# Substitutions in a nanobody against a Hymenobacter core-binding domain

The starting design is a nanobody modelled against a core-binding (CB) domain-containing protein from Hymenobacter. None of these binders has been made or tested; all structures and outcomes are computed.

Target sequence: MLHTAAFTTWMLNQGYPPKTPRAYLRDIERAVARTGVALEPISVANTNQLLHRIDNESLARTRKQISNDKSAVNCYHEFRTGLALPGYKRRGAQLAAAV

Starting nanobody: QVQLVESGGGLVQAGDSLRLSCAASGRTFSINAMAWFRQAPGKEREFVAAINWYIDDTYYADSVRGRFTISKDNAKNTVNLRMNSLKSEDTAIYYCAAATRAITAERLGPSYFDYWGQGTQVTVSS

The predicted pose of the binder on its target:
């Protein structure tokens, strides 16, 4: 089960826009339901498995939809582990880096 | 950006209990984990216990597991270490540390912690 309240609070404290946590959680929950791949318990293996299944949806989903799902999943992984997976770059968290 | 102040150290007898507290101030929204380290004379600083801030995952050094308990109060920006069944080898300066990223069982070394307190002395006499 996702840590939805903790993830939301963490994202807001990282400077993500107010509506982004709900959007990311929706994207993750839908991706888990569609693929049958659980993200919790968190691990590099579980996260990569889910990301791989999302990538393989190209026949049913646009590149933009796939990119949005992957950003949400990677963001949740960073929240849980403190590390960004290779190639992941945050979107939308511009204000948290201010002095 | 974050200041950490330890309290609760002192002189106790073997078998006693002691409770340390660490209060964080400043940009505390950036804290993702807090920990206790200790350093005995002539030894390197060693990990004691840690807790993630948003998720209640805890980690303990083998030498303290079952005797020490880390806990947090997010509303007060504090972390506590309850030390039971103290032994002379627990004598050390205890340091509070904070990290701006979540920690895992494999990332508990001092290099993963961004902010440090000045320490509080704990002395356990036999």
């Amino acid at each position: 089960m996702l840590h939805t309240a903790a993830f939301t609070t963490w994202m807001l404290n990282q400077g993500y826009p107010p509506k982004t946590p709900r959007a990311y959680l929706r994207d993750i929950e839908r991706a888990v339901a569609r693929t049958g791949v659980a993200l919790e318990p968190i691990s590099v293996a579980n996260t990569n498995q889910l990301l791989h299944r999302i990538d393989n949806e190209s026949l049913a989903r646009t590149r933009k939809q796939i990119s949005n799902d992957k950003s949400a999943v990677n963001c949740y992984h960073e929240f849980r582990t403190g590390l960004a997976l290779p190639g992941y770059k945050r979107r939308g968290a511009q204000l948290a880096a201010a002095v | 950006q974050v200041q950490l102040v330890e309290s609760g150290g002192g002189l106790v007898q073997a078998g006693d209990s002691l409770r340390l507290s660490c209060a964080a101030s400043g940009r505390t929204f950036s804290i993702n984990a807090m920990a206790w380290f200790r350093q005995a004379p002539g030894k390197e600083r060693e990990f004691v216990a840690a807790i993630n801030w948003y998720i209640d995952d805890t980690y303990y050094a083998d030498s303290v597991r079952g005797r020490f308990t880390i806990s947090k109060d997010n509303a007060k920006n504090t972390v506590n270490l309850r030390m039971n069944s103290l032994k002379s080898e627990d004598t050390a300066i205890y340091y509070c540390a904070a990290a701006t990223r979540a920690i895992t069982a494999e990332r508990l070394g001092p290099s993963y912690f961004d902010y440090w307190g000045q320490g509080t002395q704990v002395t356990v006499s036999s």

Numbering is sequential along each chain, not by an antibody scheme. In CDR2, Y54 rests on the target's helical T9 and W10 and hydrogen-bonds to its N13, I55 lies against target H3 and F79, and D57 forms a salt bridge with target R80. In CDR1, R27 hydrogen-bonds to the target's A98 backbone and N32 to its W10. In CDR3, R101, A102, T104 and R107 cover target T81 through L83.

## Y54R

Q: What happens when arginine replaces this CDR2 tyrosine?

A: Predicted affinity is far lower. The tyrosine meets target T9, W10 and N13, while the mutant has no reliable pose. A flexible, charged chain probably cannot replace the flat ring.

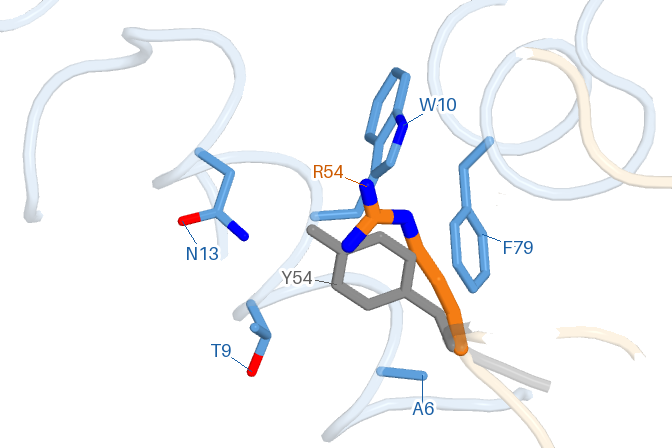
Y54R, with the old side chain gray, the new one orange, and target T9, W10 and N13 blue. Each close-up shows one of several predicted models, with close polar atoms joined by dashes; the text counts only contacts that most of the models share.

## R107D

Q: How does reversing this CDR3 charge fare?

A: The calculation strongly disfavors it. Arginine hydrogen-bonds to the target's T81 backbone and leans on its L83; with aspartate, the nanobody's placement is uncertain. A carboxylate may be unwelcome near backbone carbonyls.

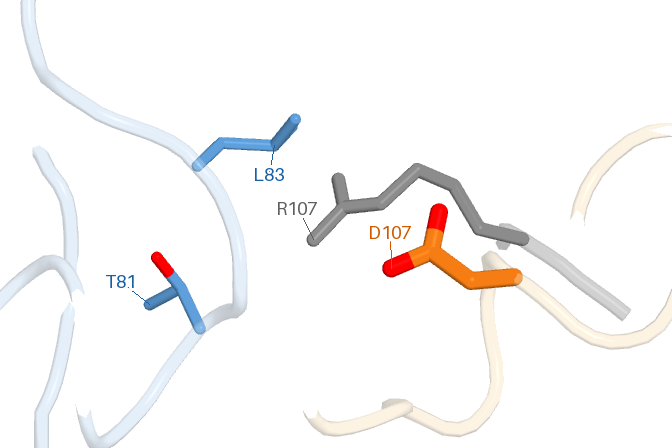
R107D beside target T81 and L83.

## N32S

Q: What does a smaller polar residue do here in CDR1?

A: The modelled interface improves, and this mutant becomes the parent sequence. Asparagine hydrogen-bonds to target W10, whereas serine only grazes it, so the contacts do not explain the gain.

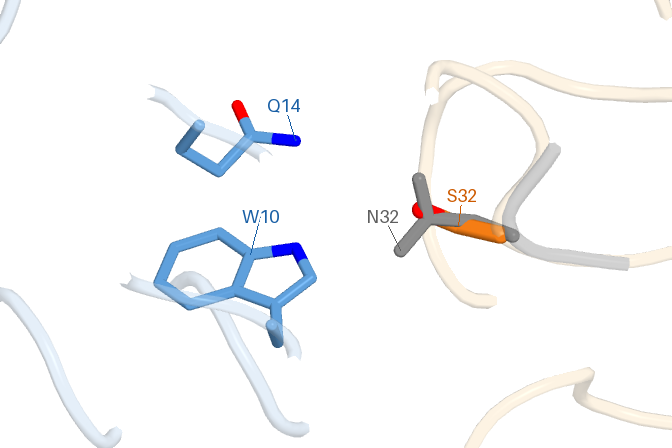
N32S beside target W10 and Q14.

## I55V, D56G and R101K

Q: How do two shortened CDR2 residues combine with a CDR3 lysine?

A: Predicted affinity is higher, and all three substitutions are kept. V55 still contacts target H3 and F79, K101 still contacts target G82, and position 56 has no lasting contact either way. The gain comes despite losing D57's salt bridge to target R80 and R107's hydrogen bond to target T81. Glycine might ease the loop's turn, but no single substitution can be credited.

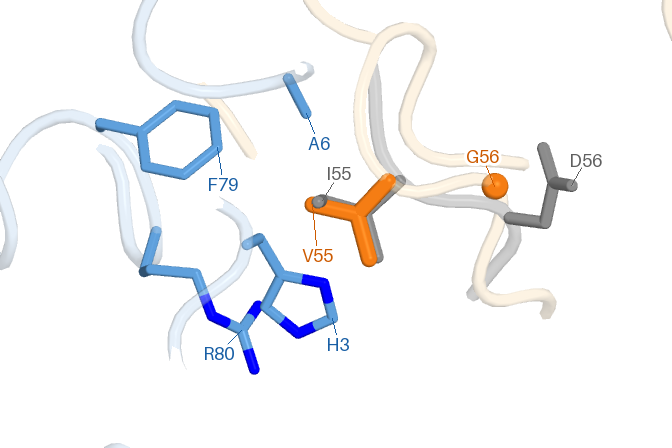
I55V and D56G with target H3, F79 and R80.

## T104L

Q: What follows when leucine replaces this CDR3 threonine?

A: The modelled interaction is essentially unchanged, so the parent sequence keeps T104. Both residues lie against target T81, and the extra hydrophobic bulk apparently adds little.

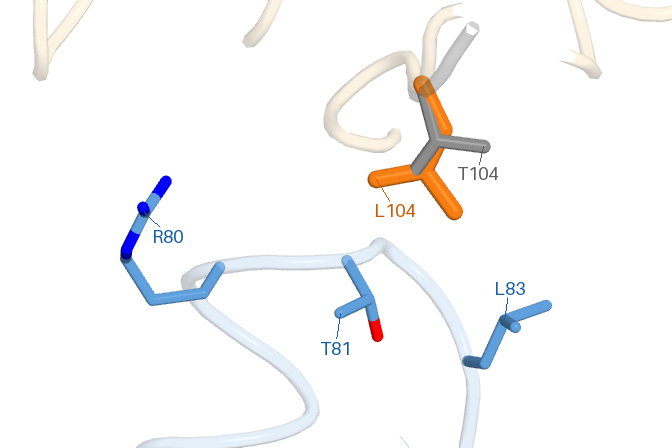
T104L near target R80, T81 and L83.

## R27K and Y54F

Q: What is the effect of these conservative substitutions in CDR1 and CDR2?

A: The modelled interaction gets weaker. Either residue at 27 merely brushes target V99. F54 stays on target T9 and W10 but loses the contact with its F79 and the hydrogen bond to its N13. The nanobody's F29 also stops packing against N13. The missing hydroxyl is a plausible cause, though this pair does not isolate it.

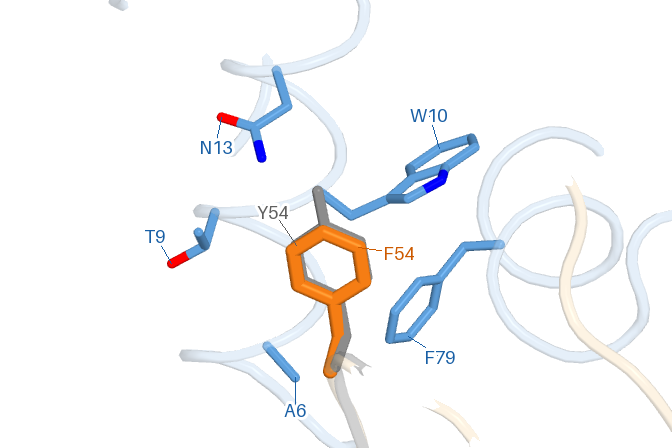
Y54F with target T9, W10, N13 and F79.

## F29I and R107T

Q: How does isoleucine in CDR1 fare alongside threonine in CDR3?

A: The pair is favored by the calculation and joins the parent sequence. I29 sits against target N13 as phenylalanine does. R107 by now only skims target T81 and G82, and T107 makes no stable contact. The arginine appears dispensable, but these contacts leave the gain unexplained.

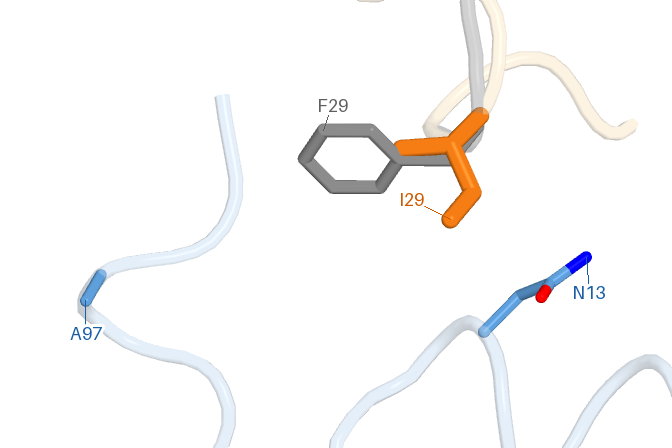
F29I beside target N13 and A97.

## Y54I and V55Y

Q: What if the CDR2 tyrosine moves one place along, leaving isoleucine behind?

A: The mutant is expected to be a much weaker binder. No dependable pose emerges. Isoleucine cannot hydrogen-bond to target N13, and tyrosine may crowd the spot valine fills by target H3 and F79.

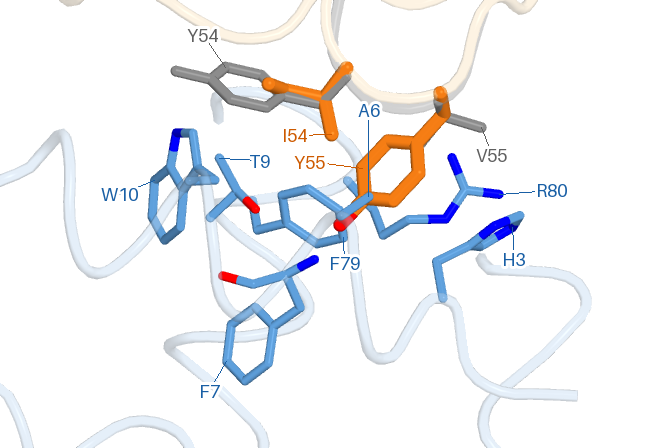
Y54I and V55Y overlaid on the parent's pose, with target H3, T9, W10 and F79.

## Y54A, V55D and I103L

Q: What do alanine and aspartate in CDR2 do, together with leucine in CDR3?

A: The modelled interface deteriorates sharply, leaving the pose unresolved. Alanine removes the ring that covers target T9 and W10, and aspartate would put charge beside target F79. I103 only lightly touches target R80 and T81, so the CDR2 substitutions are the likelier causes.

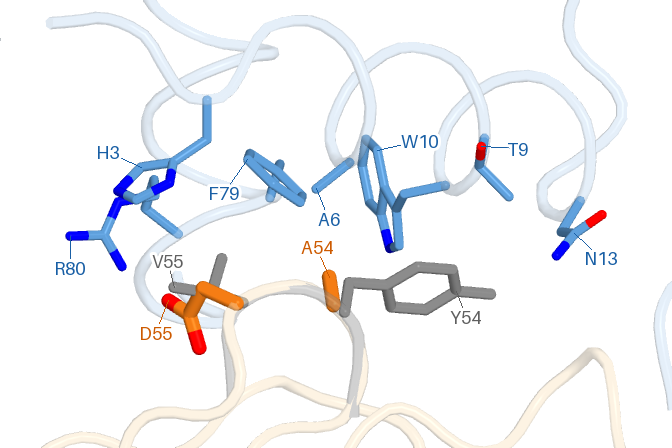
Y54A and V55D overlaid on the parent's pose, with target H3, W10, N13 and F79.

## S30V and V55Q

Q: What if CDR1 gains a valine while CDR2 trades one for glutamine?

A: Predicted affinity is much lower, with no trustworthy placement. S30 is peripheral, just reaching target V99. The longer, polar glutamine probably suits target H3 and F79 poorly, although the two effects are not separated.

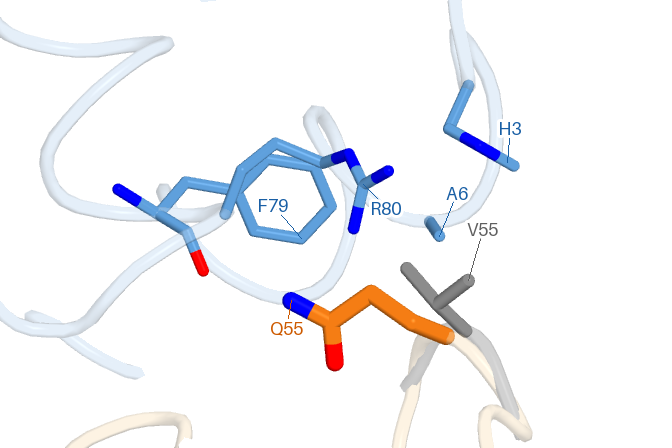
V55Q overlaid on the parent's pose, with target H3 and F79.

## Y54F

Q: What does removing just the tyrosine's hydroxyl do?

A: This mutant is expected to be a weaker binder. The ring remains against target T9 and W10, but the hydrogen bond to target N13 disappears. With nothing else substituted, that bond is the likely loss.

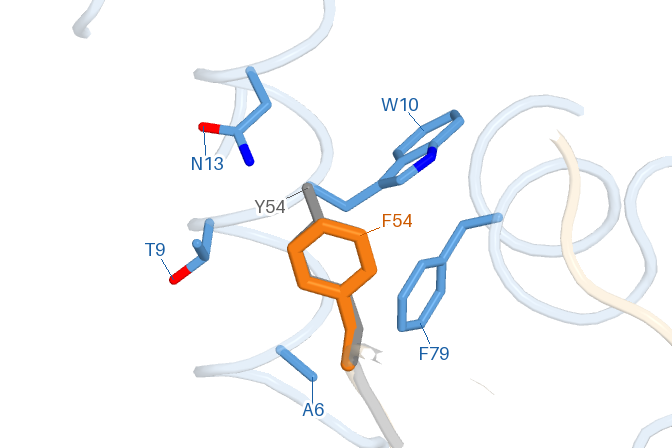
Y54F beside target T9, W10 and N13.

## Y54Q, A102T and Y115R

Q: How does a CDR2 glutamine fare with threonine and arginine in CDR3?

A: The combination is heavily disfavored by the calculation, and its pose is uncertain. Glutamine can hydrogen-bond but offers target W10 no ring. In the parent sequence, A102 presses on target T81 and Y115 grazes target V99, so added bulk or charge there may also contribute.

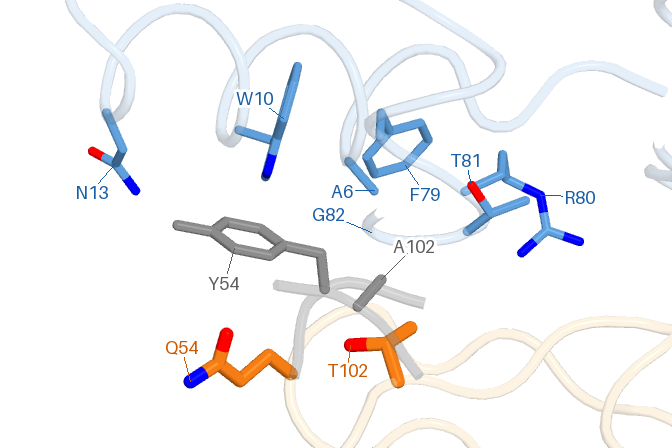
Y54Q and A102T with target W10, N13, T81 and G82.

## V55R

Q: What happens when arginine alone replaces the CDR2 valine?

A: The modelled interaction gets far weaker, and no clear pose remains. Valine's site against target H3 and F79 seems ill suited to a long cation, which nearby target R80 might also repel.

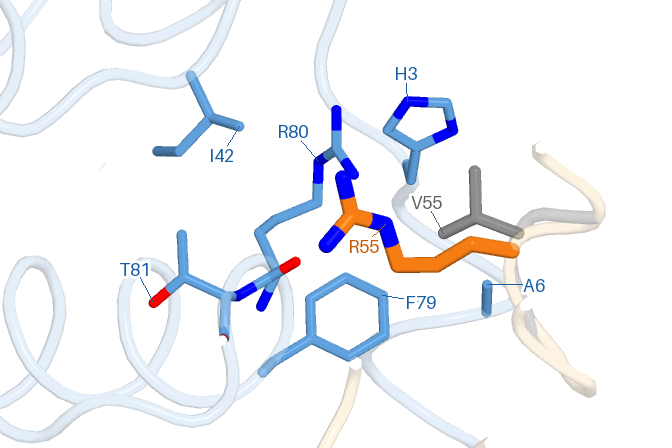
V55R overlaid on the parent's pose, with target H3, F79 and R80.

## Y54V

Q: How does a small hydrophobic residue compare with the tyrosine?

A: Predicted affinity falls steeply, and the nanobody cannot be placed reliably. Valine lacks both the ring's reach across target T9 and W10 and a hydroxyl for target N13, suggesting that hydrophobicity is not enough.

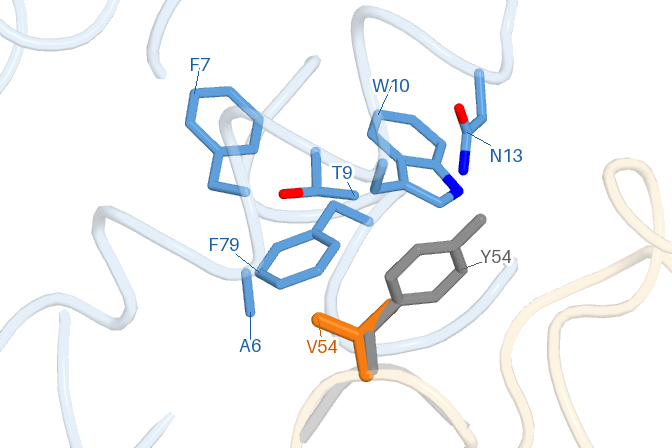
Y54V overlaid on the parent's pose, with target T9, W10 and N13.

## Y54S

Q: What about a hydroxyl on a short side chain?

A: The calculation strongly disfavors serine and settles on no pose. Its hydroxyl presumably falls short of target N13, leaving target T9 and W10 uncovered as well.

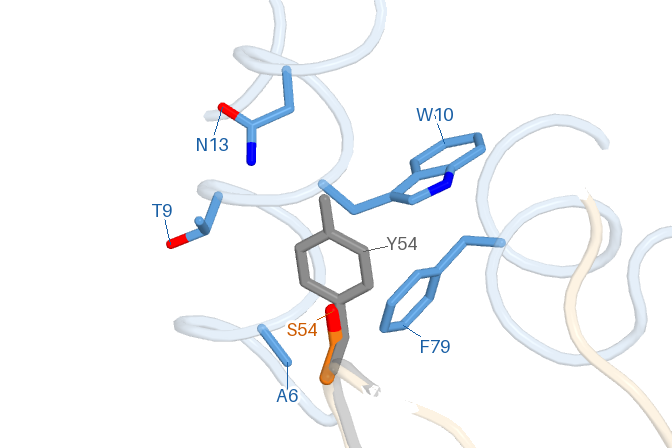
Y54S overlaid on the parent's pose, with target T9, W10 and N13.

## I29L, V55I and K101R

Q: What comes of one conservative substitution in each CDR?

A: Predicted affinity is about the same, and the parent sequence stands. Each position keeps its target partners: N13 for L29, H3 and F79 for I55, and G82 for R101. These sites appear to accept close chemical relatives.

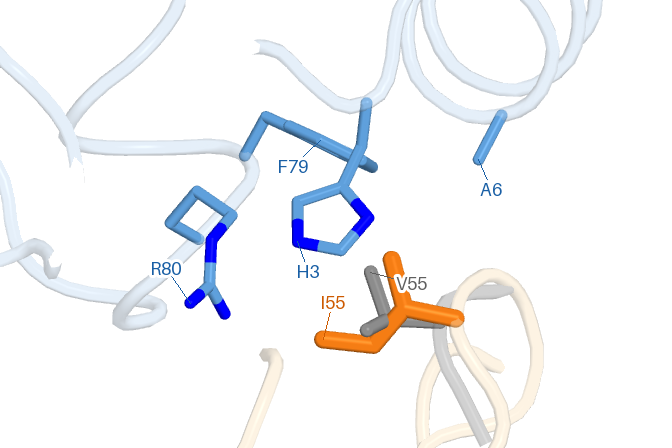
V55I beside target H3 and F79.

## Y54T and I103L

Q: How does threonine in CDR2 pair with leucine in CDR3?

A: The modelled interface deteriorates badly, with no credible pose. Threonine is probably too short to reproduce tyrosine's contacts with target T9, W10 and N13. I103 hardly reaches target R80 and T81, though a cost from replacing it cannot be excluded.

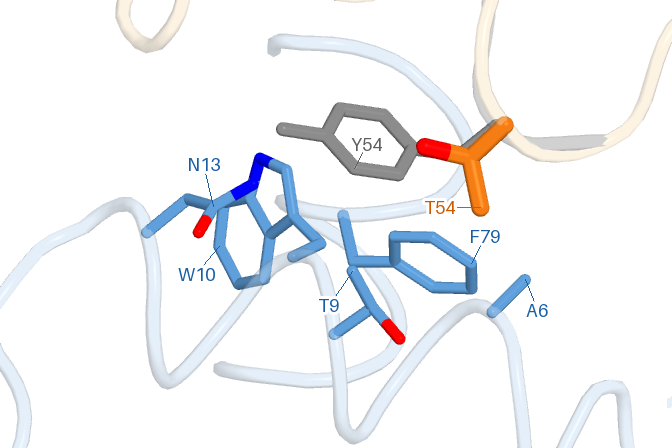
Y54T overlaid on the parent's pose, with target T9, W10 and N13.

## I29H, Y54F and Y115L

Q: What if phenylalanine at 54 comes with histidine in CDR1 and leucine in CDR3?

A: The modelled interaction gets much weaker. Target N13 loses its hydrogen bond from position 54, and H29 only brushes it where I29 packs. F54 still lies on target T9 and W10, and L115 contacts target V99 more fully than tyrosine does. The loss exceeds that of Y54F alone, perhaps because both contacts with N13 suffer.

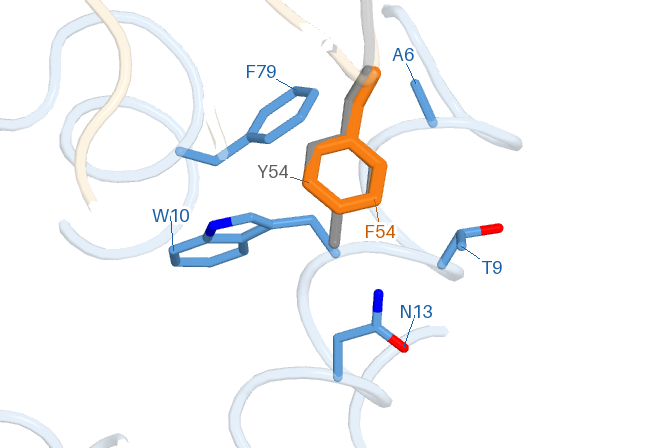
Y54F with target A6, T9, W10, N13 and F79.

## The design carrying F29I, N32S, I55V, D56G, R101K and R107T

This parent sequence is the best overall. Its interface is confidently modelled, and it is expected to be a far stronger binder than the starting design.

Final nanobody: QVQLVESGGGLVQAGDSLRLSCAASGRTISISAMAWFRQAPGKEREFVAAINWYVGDTYYADSVRGRFTISKDNAKNTVNLRMNSLKSEDTAIYYCAAATKAITAETLGPSYFDYWGQGTQVTVSS

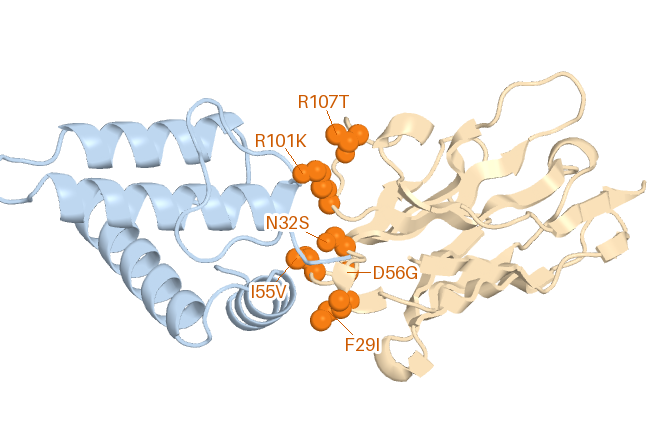
The whole final complex, with the target pale blue, the nanobody pale orange, and side chains that differ from the start as orange spheres.

## What this target wants from a binder

The predictions favor an interface centered on CDR2. Position 54 needs tyrosine, with its ring on target T9 and W10 and its hydroxyl at target N13. Position 55 calls for a branched hydrophobic residue, valine or isoleucine, against target H3 and F79.

Around that core, the models favor isoleucine or leucine at 29 against target N13, and lysine or arginine at 101 against target G82. A102 and either threonine or leucine at 104 cover target T81. S32, G56 and T107 belong to favored mutants despite making little contact, so not every starting hydrogen bond needs preserving.

The calculations argue against any tested replacement of Y54, especially a nonaromatic one, and against arginine at 55 or aspartate at 107. Tyrosine, aspartate and glutamine at 55 also look risky, though each appears only alongside other substitutions.